# Mutating an antibody Fv against a NUDIX hydrolase

The target, a NUDIX hydrolase from the Bacteroidota/Chlorobiota group: MPGYFPHFLILKLATLLYIKNSKNEFLLLERAKDPNKGLVSPPGGKLKTDIPESPFACAVREANEECGLVSDCNDWKLRGIITEFEYPALGNIMIFIMEYKKPFDTLPNEFSEGKFKFVSPENFKNYNIPETDKLFLWNFVLNNDDFFSIHIDCSVNPYKLTTEVK

The starting Fv: VH: QVQLKESGPGLVAPSQSLSITCTVSGFPLTRYDVHWVRQPPGKGLEWLGVISSSGIAAYNSALMSRLSINRDNSKSQVFLKLNSLQTDDTAIYYCARGSHDDDDYFEYWGQGTLVTVSA VL: DIQMTQSPASLSASVGETVTITCRASENIMAYLAWYQHKQGKSPQLLVYNAKYLEEGVPSRFSGSGSGTQFSLKINSLQPEDFGSYYCQHYVELPLTFGGGTKLEIK

In silico complex, binder last:
């Protein structure tokens, strides 16, 4: 068909869940499966796009499924948005940074995606933290309570980070 | 131990309806998508449709006028119905579970059930 | 719909040889590609997801590669149990489509 516009790239929507215990340690997951095997990062998952789910509904569901954390949407704060352009193998991704407003002191059971740990920020250097988490997690989440928005162009090397809202 | 098992009629006459039940165990239908795939004799694999973990169905457009997929979560069952059967609907029918990361590749498959459409 | 073109349609090789099966997508599917092994009388079995990652329990002699529109499944040091048919499948969008298959026969 002449003039037919080609297929658009798929946009994936996901949450990352930032949960702390009463000792101010973050709940992180040591990943058991590729591509991120051995990396330590927050739990989370993809939004169900056929409902569709909001990031808040997704956080409530994923926290319960992965962490046994029972919550309501009002227990979560949207801290930020990350867009990733042409992430290797996966394409375009939008990630919602969801912060749990209450302490959660229960270490969840190990499951197929990995093993949970509570990690103090002072000890992050002892763990294999993904490079993109180093760029935004520790600079934006730890140093400021404000909403943030960043864009990562993964089609270039090194990845190009743009801060949109701080 | 994730398992899926298809149960179908074997032999069906043309113009009739096909009903196949996929009984699953080892996972809740509320957490995983279930897909249907068939393989006609001597041919490759053909995707038929899916029922999502949210209970929403989507179908191969070539079949959507004749095809429905439903489920019963409490019985751990997914149902395929194909109406107005033709002889080229003869195939092995499989149900398959979508991936744990919500992508549409199939980590687990049923054993398959042969359905023959013959006058 | 996205068409998956698989080659060769059939292939004969000896135990211990290395073989490569290719799969071409009619449109960019990034790395949303899986490989399956399908032996007669059995259900398909997932080998590779996301173009290059091995499913748990799959022997390391299998490897996948590629992105975009060109993909390969490589089997090093063929074993007798590797006999059967192989299919690629994209999952970038619905409808899902499979390649036409490659029948691998061991000499």
């Amino acid at each position: 068909m002449p003039g037919y516009f080609p297929h658009f790239l798929i946009l994936k929507l996901a949450t990352l869940l930032y949960i702390k215990n009463s000792k101010n340690e973050f709940l992180l997951l040591e990943r058991a499966k590729d591509p991120n095997k051995g990396l330590v990062s927050p739990p989370g998952g993809k939004l169900k796009t056929d409902i569709p789910e909001s990031p808040f509904a997704c956080a409530v569901r994923e926290a319960n499924e992965e962490c046994g954390l029972v919550s309501d949407c009002n227990d979560w704060k949207l801290r930020g948005i990350i867009t990733e352009f042409e992430y290797p193998a996966l394409g375009n991704i939008m990630i919602f940074i969801m912060e749990y407003k209450k302490p959660f002191d229960t270490l969840p059971n190990e499951f197929s995606e990995g093993k949970f740990k509570f990690v103090s920020p002072e000890n992050f250097k002892n763990y294999n933290i993904p490079e993109t988490d180093k760029l935004f997690l520790w600079n934006f989440v730890l140093n400021n309570d404000d909403f943030f928005s960043i864009h990562i162009d993964c089609s270039v090397n090194p990845y190009k980070l743009t801060t949109e809202v701080k | 131990q994730v398992q899926l098992k298809e149960s179908g009629p074997g032999l069906v006459a043309p113009s009739q309806s096909l009903s196949i039940t996929c009984t699953v165990s080892g996972f809740p239908l509320t957490r995983y998508d279930v897909h249907w795939v068939r393989q006609p004799p001597g041919k490759g694999l053909e995707w038929l449709g899916v029922i999502s973990s949210s209970g929403i169905a989507a179908y191969n457009s070539a079949l959507m006028s004749r095809l429905s997929i439903n489920r019963d979560n409490s019985k751990s069952q997914v149902f395929l119905k194909l109406n107005s059967l033709q002889t080229d609907d003869t195939a092995i029918y499989y149900c398959a579970r979508g991936s744990h990361d919500d992508d549409d590749y199939f980590e687990y498959w049923g054993q398959g059930t042969l359905v023959t459409v013959s006058a | 719909d996205i068409q998956m073109t698989q080659s060769p349609a059939s292939l004969s090789a000896s135990v211990g040889e290395t073989v490569t099966i290719t799969c071409r997508a009619s449109e960019n599917i990034m790395a949303y590609l899986a490989w399956y092994q399908h032996k007669q009388g059995k259900s398909p079995q997932l080998l590779v997801y996301n173009a290059k990652y091995l499913e748990e329990g799959v022997p390391s002699r299998f490897s996948g590669s590629g992105s975009g529109t060109q993909f390969s499944l490589k089997i090093n040091s063929l074993q007798p149990e590797d006999f059967g048919s192989y299919y690629c499948q994209h999952y970038v969008e619905l409808p899902l489509t499979f390649g036409g298959g490659t029948k691998l026969e061991i000499k």

The site consisted mostly of target loops, together with strand residues K12 and K46 and helix residue E65. VH met a charged region including K46, K48 and D50, while VL lay against A89, L90, D34 and P35.

Binder residues are marked VH or VL and numbered sequentially along each chain. Each trial was compared with the reference, the best design up to that point. All structures and binding effects here were computed, not measured.

## Trial 1: VH S to K at position 54, D to R at position 101

This variant showed a large loss of predicted affinity. In CDR-H2, VH S54 had hydrogen-bonded to target D50 and touched I51, while the VH D101 backbone had bonded to target K46. The variant could not be placed reliably. Two long, positive side chains may have been unwelcome near the target's lysines, but neither was tested alone.

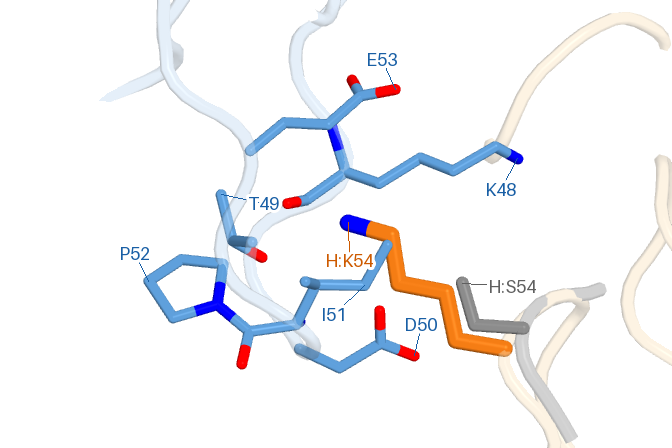
VH S to K at position 54, overlaid on the reference pose, with the old side chain gray, the new one orange and target residues including K48, D50 and I51 blue. In every panel, a dashed line is a polar contact in that particular model; the text goes by what most predictions agree on, which may be fewer bonds.

## Trial 2: VL E to I at position 93

The binder bearing this mutation was predicted to bind better and became the reference. VL E93, in CDR-L3, had touched and hydrogen-bonded to target H7, whereas isoleucine made no lasting contact. The contacts did not explain the gain, though shedding a negative charge may have helped.

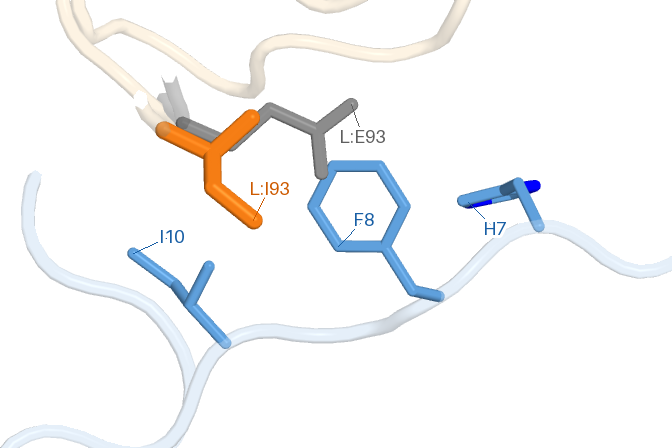
VL E to I at position 93, with target H7, F8 and I10.

## Trial 3: VH R to E at position 31, VL N to M at position 28

With these mutations applied, predicted binding was roughly maintained, and the reference stood. VH residue 31, in CDR-H1, still lay against target E65, although glutamate brought like charges together. VL M28 grazed target H7, where asparagine had made no stable contact. The effects may have been small or offsetting.

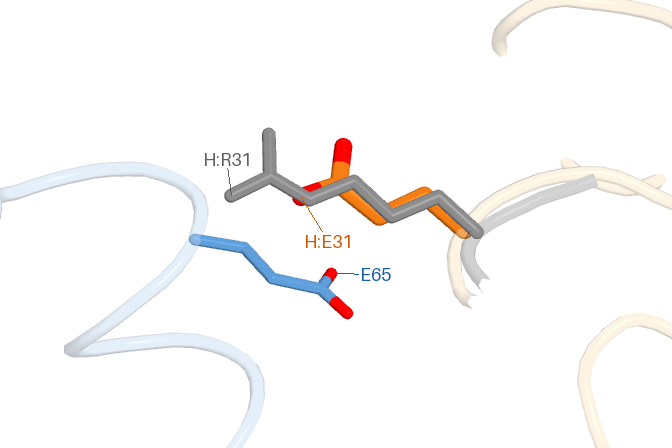
VH R to E at position 31, with target E65.

## Trial 4: VH S to Y at position 52, D to N at position 102

Introduced together, these mutations severely compromised predicted affinity. VH S52 had hydrogen-bonded to target D50, and VH D102 had sat near the like-charged target E62. No dependable complex emerged. Removing a repulsion should have been benign, so crowding by tyrosine seemed the likelier cause, though this was not isolated.

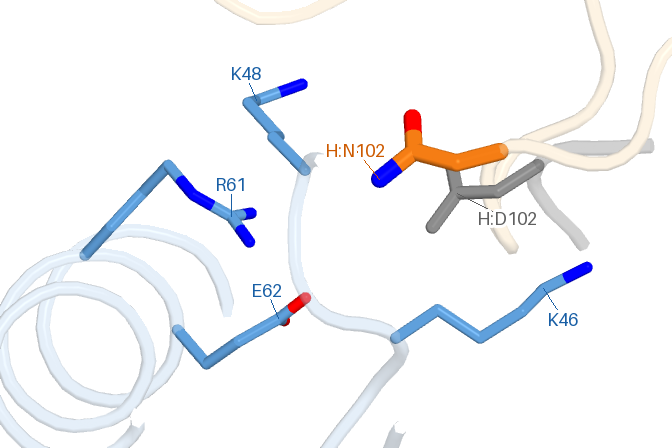
VH D to N at position 102, with target K46, K48, R61 and E62.

## Trial 5: VH S to D at position 53

According to the prediction, this variant bound worse than the reference. The hydrogen bond from VH S53 to target K48 became a salt bridge. Elsewhere, VH D101 gained a like-charge approach to target E113, and VH D102 lost its own to target E62. The salt bridge perhaps failed to repay the cost of stripping water from a carboxylate.

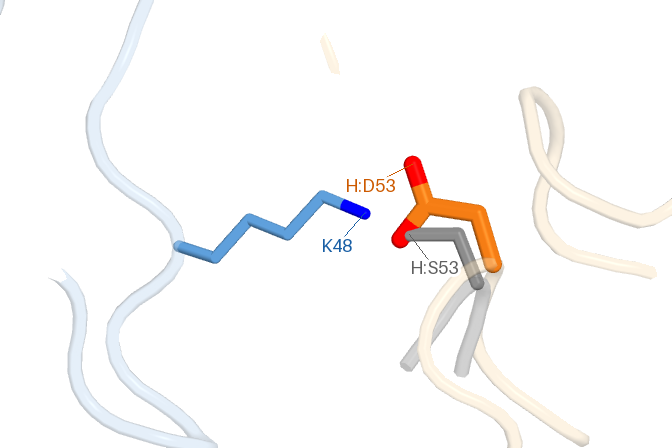
VH S to D at position 53, with target K48.

## Trial 6: VL I to H at position 93

For predicted binding, this mutation was essentially inconsequential, and isoleucine stayed. VL H93 rested against target F8, a contact isoleucine had lacked, and VL Y49 gained a hydrogen bond to the target D34 backbone. That two different, largely uncharged residues performed alike suggested that glutamate had been the liability here.

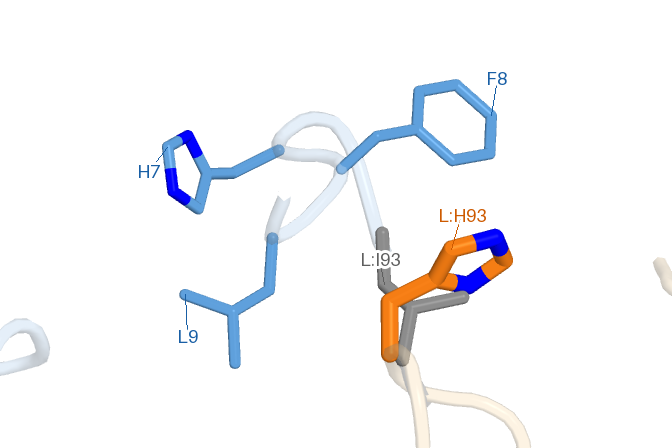
VL I to H at position 93, with target H7, F8 and L9.

## Trial 7: VH R to Y at position 31, VL Y to K at position 32

This variant suffered a large loss of predicted affinity and had no trustworthy binding geometry. VH R31 had touched target E65. VL Y32, in CDR-L1, had lain against target I10, K12 and L90 and hydrogen-bonded to the L90 backbone. Lysine plausibly sacrificed that packing and repelled target K12, although the VH mutation may have contributed.

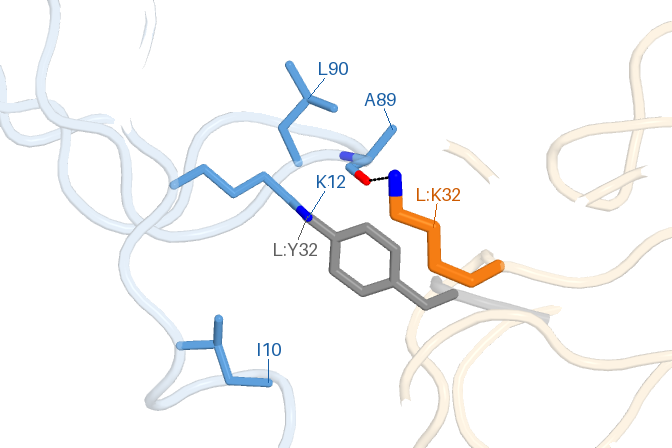
VL Y to K at position 32, with target I10, K12, A89 and L90.

## Trial 8: VH A to K at position 58, VL M to I at position 30

The Fv bearing this pair was predicted to hold the target better, and both mutations joined the reference. VH residue 58 made no persistent contact before or after. VL M30 had leaned on target I10, whereas isoleucine met A89. The stiffer, branched side chain may have suited that nonpolar loop, but the credit could not be divided.

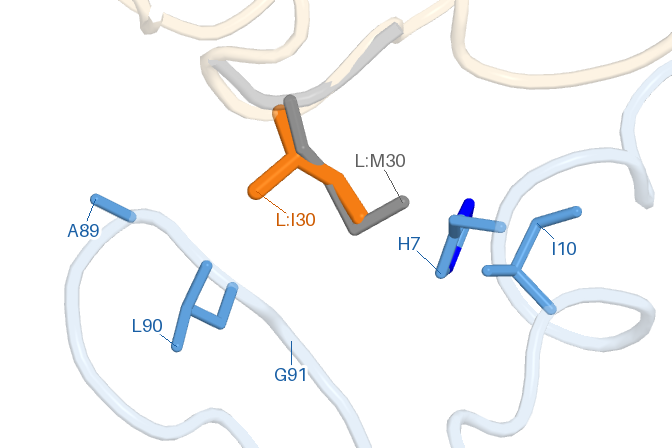
VL M to I at position 30, with target I10, A89 and L90.

## Trial 9: VL Y to K at position 53

With this mutation applied, predicted binding was greatly reduced. In CDR-L2, VL Y53 had covered target D34 and P35, and the lysine variant could not be positioned with confidence. Aromatic rings pack well against proline, and a possible charge pair with target D34 was apparently no substitute.

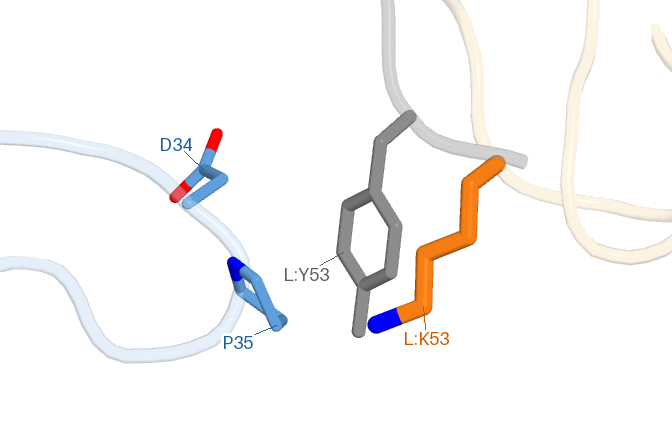
VL Y to K at position 53, with target D34 and P35.

## Trial 10: VH I to Y at position 56, VL Y to K at position 32

Introduced into the binder, these mutations gave a far lower predicted affinity and no reliable complex. VH I56 had rested against target D50, and VL Y32 against target K12 and L90. A second failure with VL K32 strengthened the suspicion against it, although it again had a partner mutation.

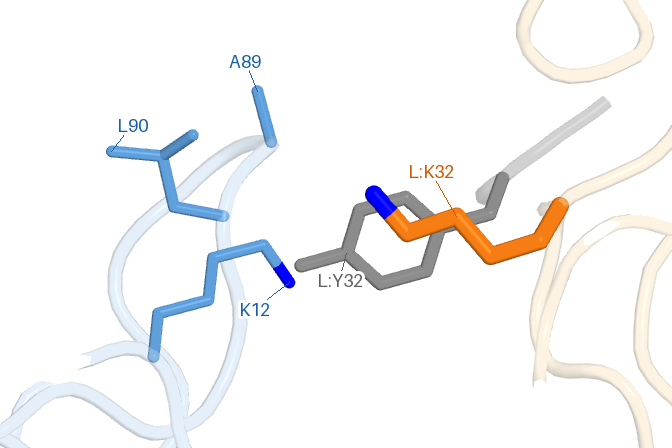
VL Y to K at position 32, with target K12, A89 and L90.

## Trial 11: VL Y to W at position 32

According to the prediction, this variant bound worse than the reference. Tryptophan kept the packing against target K12 and L90 and added I10, but hydrogen-bonded to the backbone of A89 instead of L90. Tyrosine's size and hydroxyl placement seemed to matter more than extra contact.

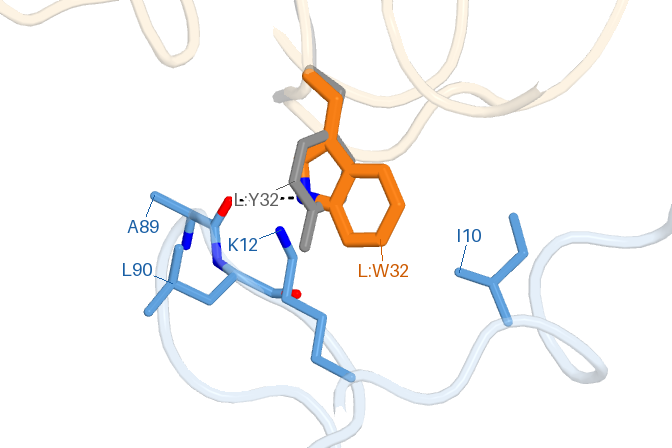
VL Y to W at position 32, with target I10, K12, A89 and L90.

## Trial 12: VH S to K at position 54, VL Y to F at position 49

For predicted binding, this pair was very harmful, leaving no credible pose. Framework residue VL Y49 had only brushed target D34, whereas VH S54 had engaged target D50 and I51. As in trial 1, lysine may not have fitted the serine's place, though the VL mutation could not be cleared.

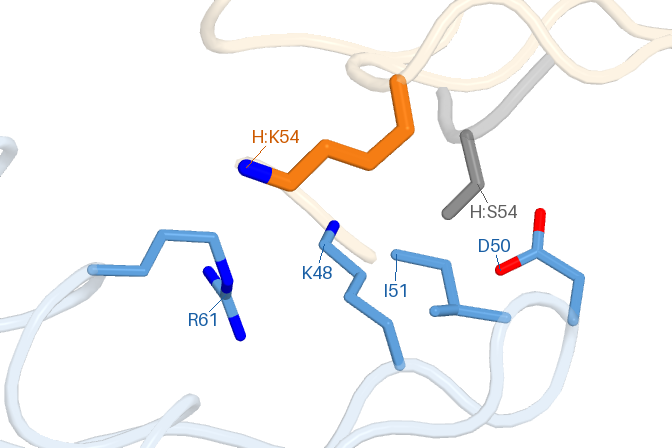
VH S to K at position 54, with target K48, D50, I51 and R61.

## Trial 13: VH H to Y at position 100, VL L to V at position 96

This variant gained predicted affinity and became the reference. In CDR-H3, VH H100 had touched target K33; tyrosine instead hydrogen-bonded to target E66 and lay against F111 and E113. Meanwhile, VH D101 neared the like-charged target E113, and VH T30 lost a backbone hydrogen bond to target K48. VL residue 96 made no lasting contact in either form, so tyrosine was the likelier, but unproven, contributor.

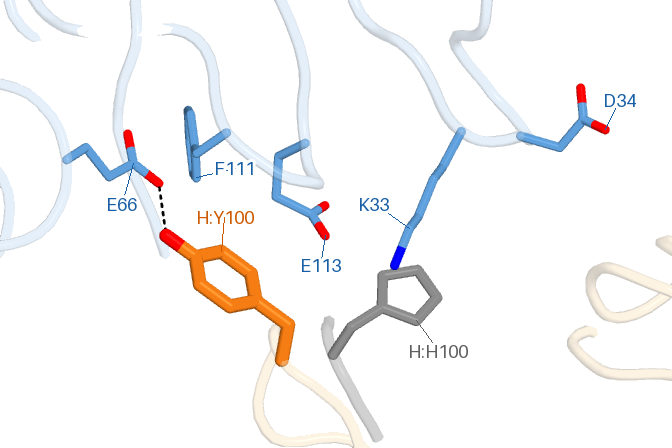
VH H to Y at position 100, with target K33, E66, F111 and E113.

## Trial 14: VH I to R at position 56, VL Y to L at position 32

The binder bearing these mutations was predicted to bind worse than the reference. Where VH I56 had touched target D50, arginine packed against D50 and I51 and hydrogen-bonded to their backbones. VL L32, however, only skimmed target K12 and A89, losing tyrosine's hold on L90. Elsewhere, VL N28 and I30 reached target H7, and VH R31 neared the like-charged target R61. Losing the tyrosine probably outweighed the added contacts.

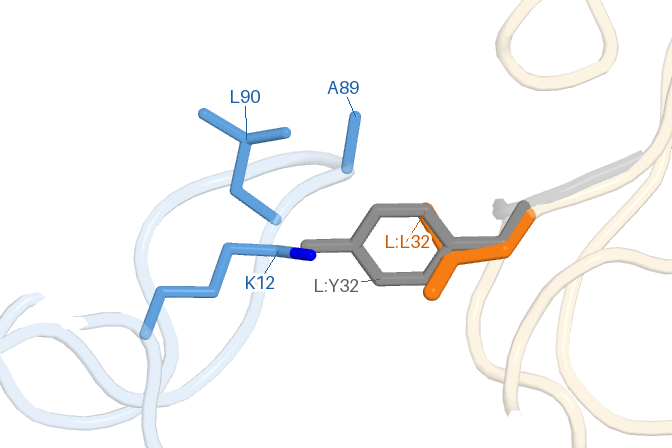
VL Y to L at position 32, with target K12, A89 and L90.

## The final design

The best design came from trial 13 and was predicted to bind far better than the start. It carried VH K58 and Y100 with VL I30, I93 and V96.

Its sequence: VH: QVQLKESGPGLVAPSQSLSITCTVSGFPLTRYDVHWVRQPPGKGLEWLGVISSSGIAKYNSALMSRLSINRDNSKSQVFLKLNSLQTDDTAIYYCARGSYDDDDYFEYWGQGTLVTVSA VL: DIQMTQSPASLSASVGETVTITCRASENIIAYLAWYQHKQGKSPQLLVYNAKYLEEGVPSRFSGSGSGTQFSLKINSLQPEDFGSYYCQHYVILPVTFGGGTKLEIK

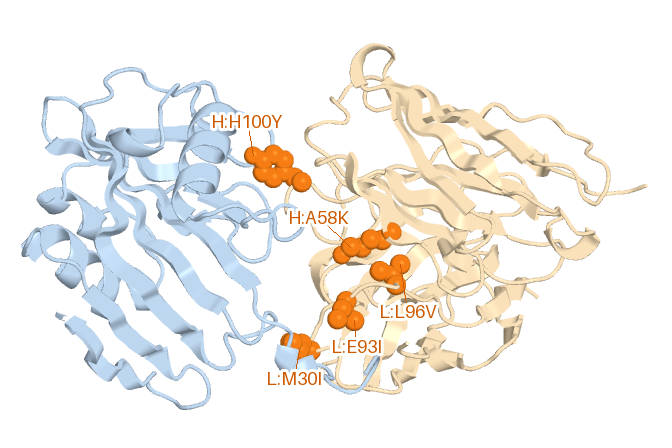
The final complex, with the target pale blue, the binder pale orange and the mutated side chains as orange spheres.

## What this target wants from a binder

On VH, the predictions favored small hydrogen-bonding serines at positions 52 to 54, facing target K48 and D50. The final interface also placed VH Y100 against target E66, F111 and E113, with salt bridges from VH D103 to target K46 and VH R31 to target E65.

On VL, they favored tyrosine at position 32 against target K12 and L90, and at position 53 against target D34 and P35. Compact nonpolar residues at VL 30, 31 and 92 covered target A89, L90 and I10, while VL 93 did better with isoleucine or histidine than with glutamate.

The predictions argued against replacing either of those VL tyrosines, and against bulk or charge at the three VH serines, although much of that evidence came from paired mutations. An added salt bridge or a larger ring did not by itself ensure better predicted binding.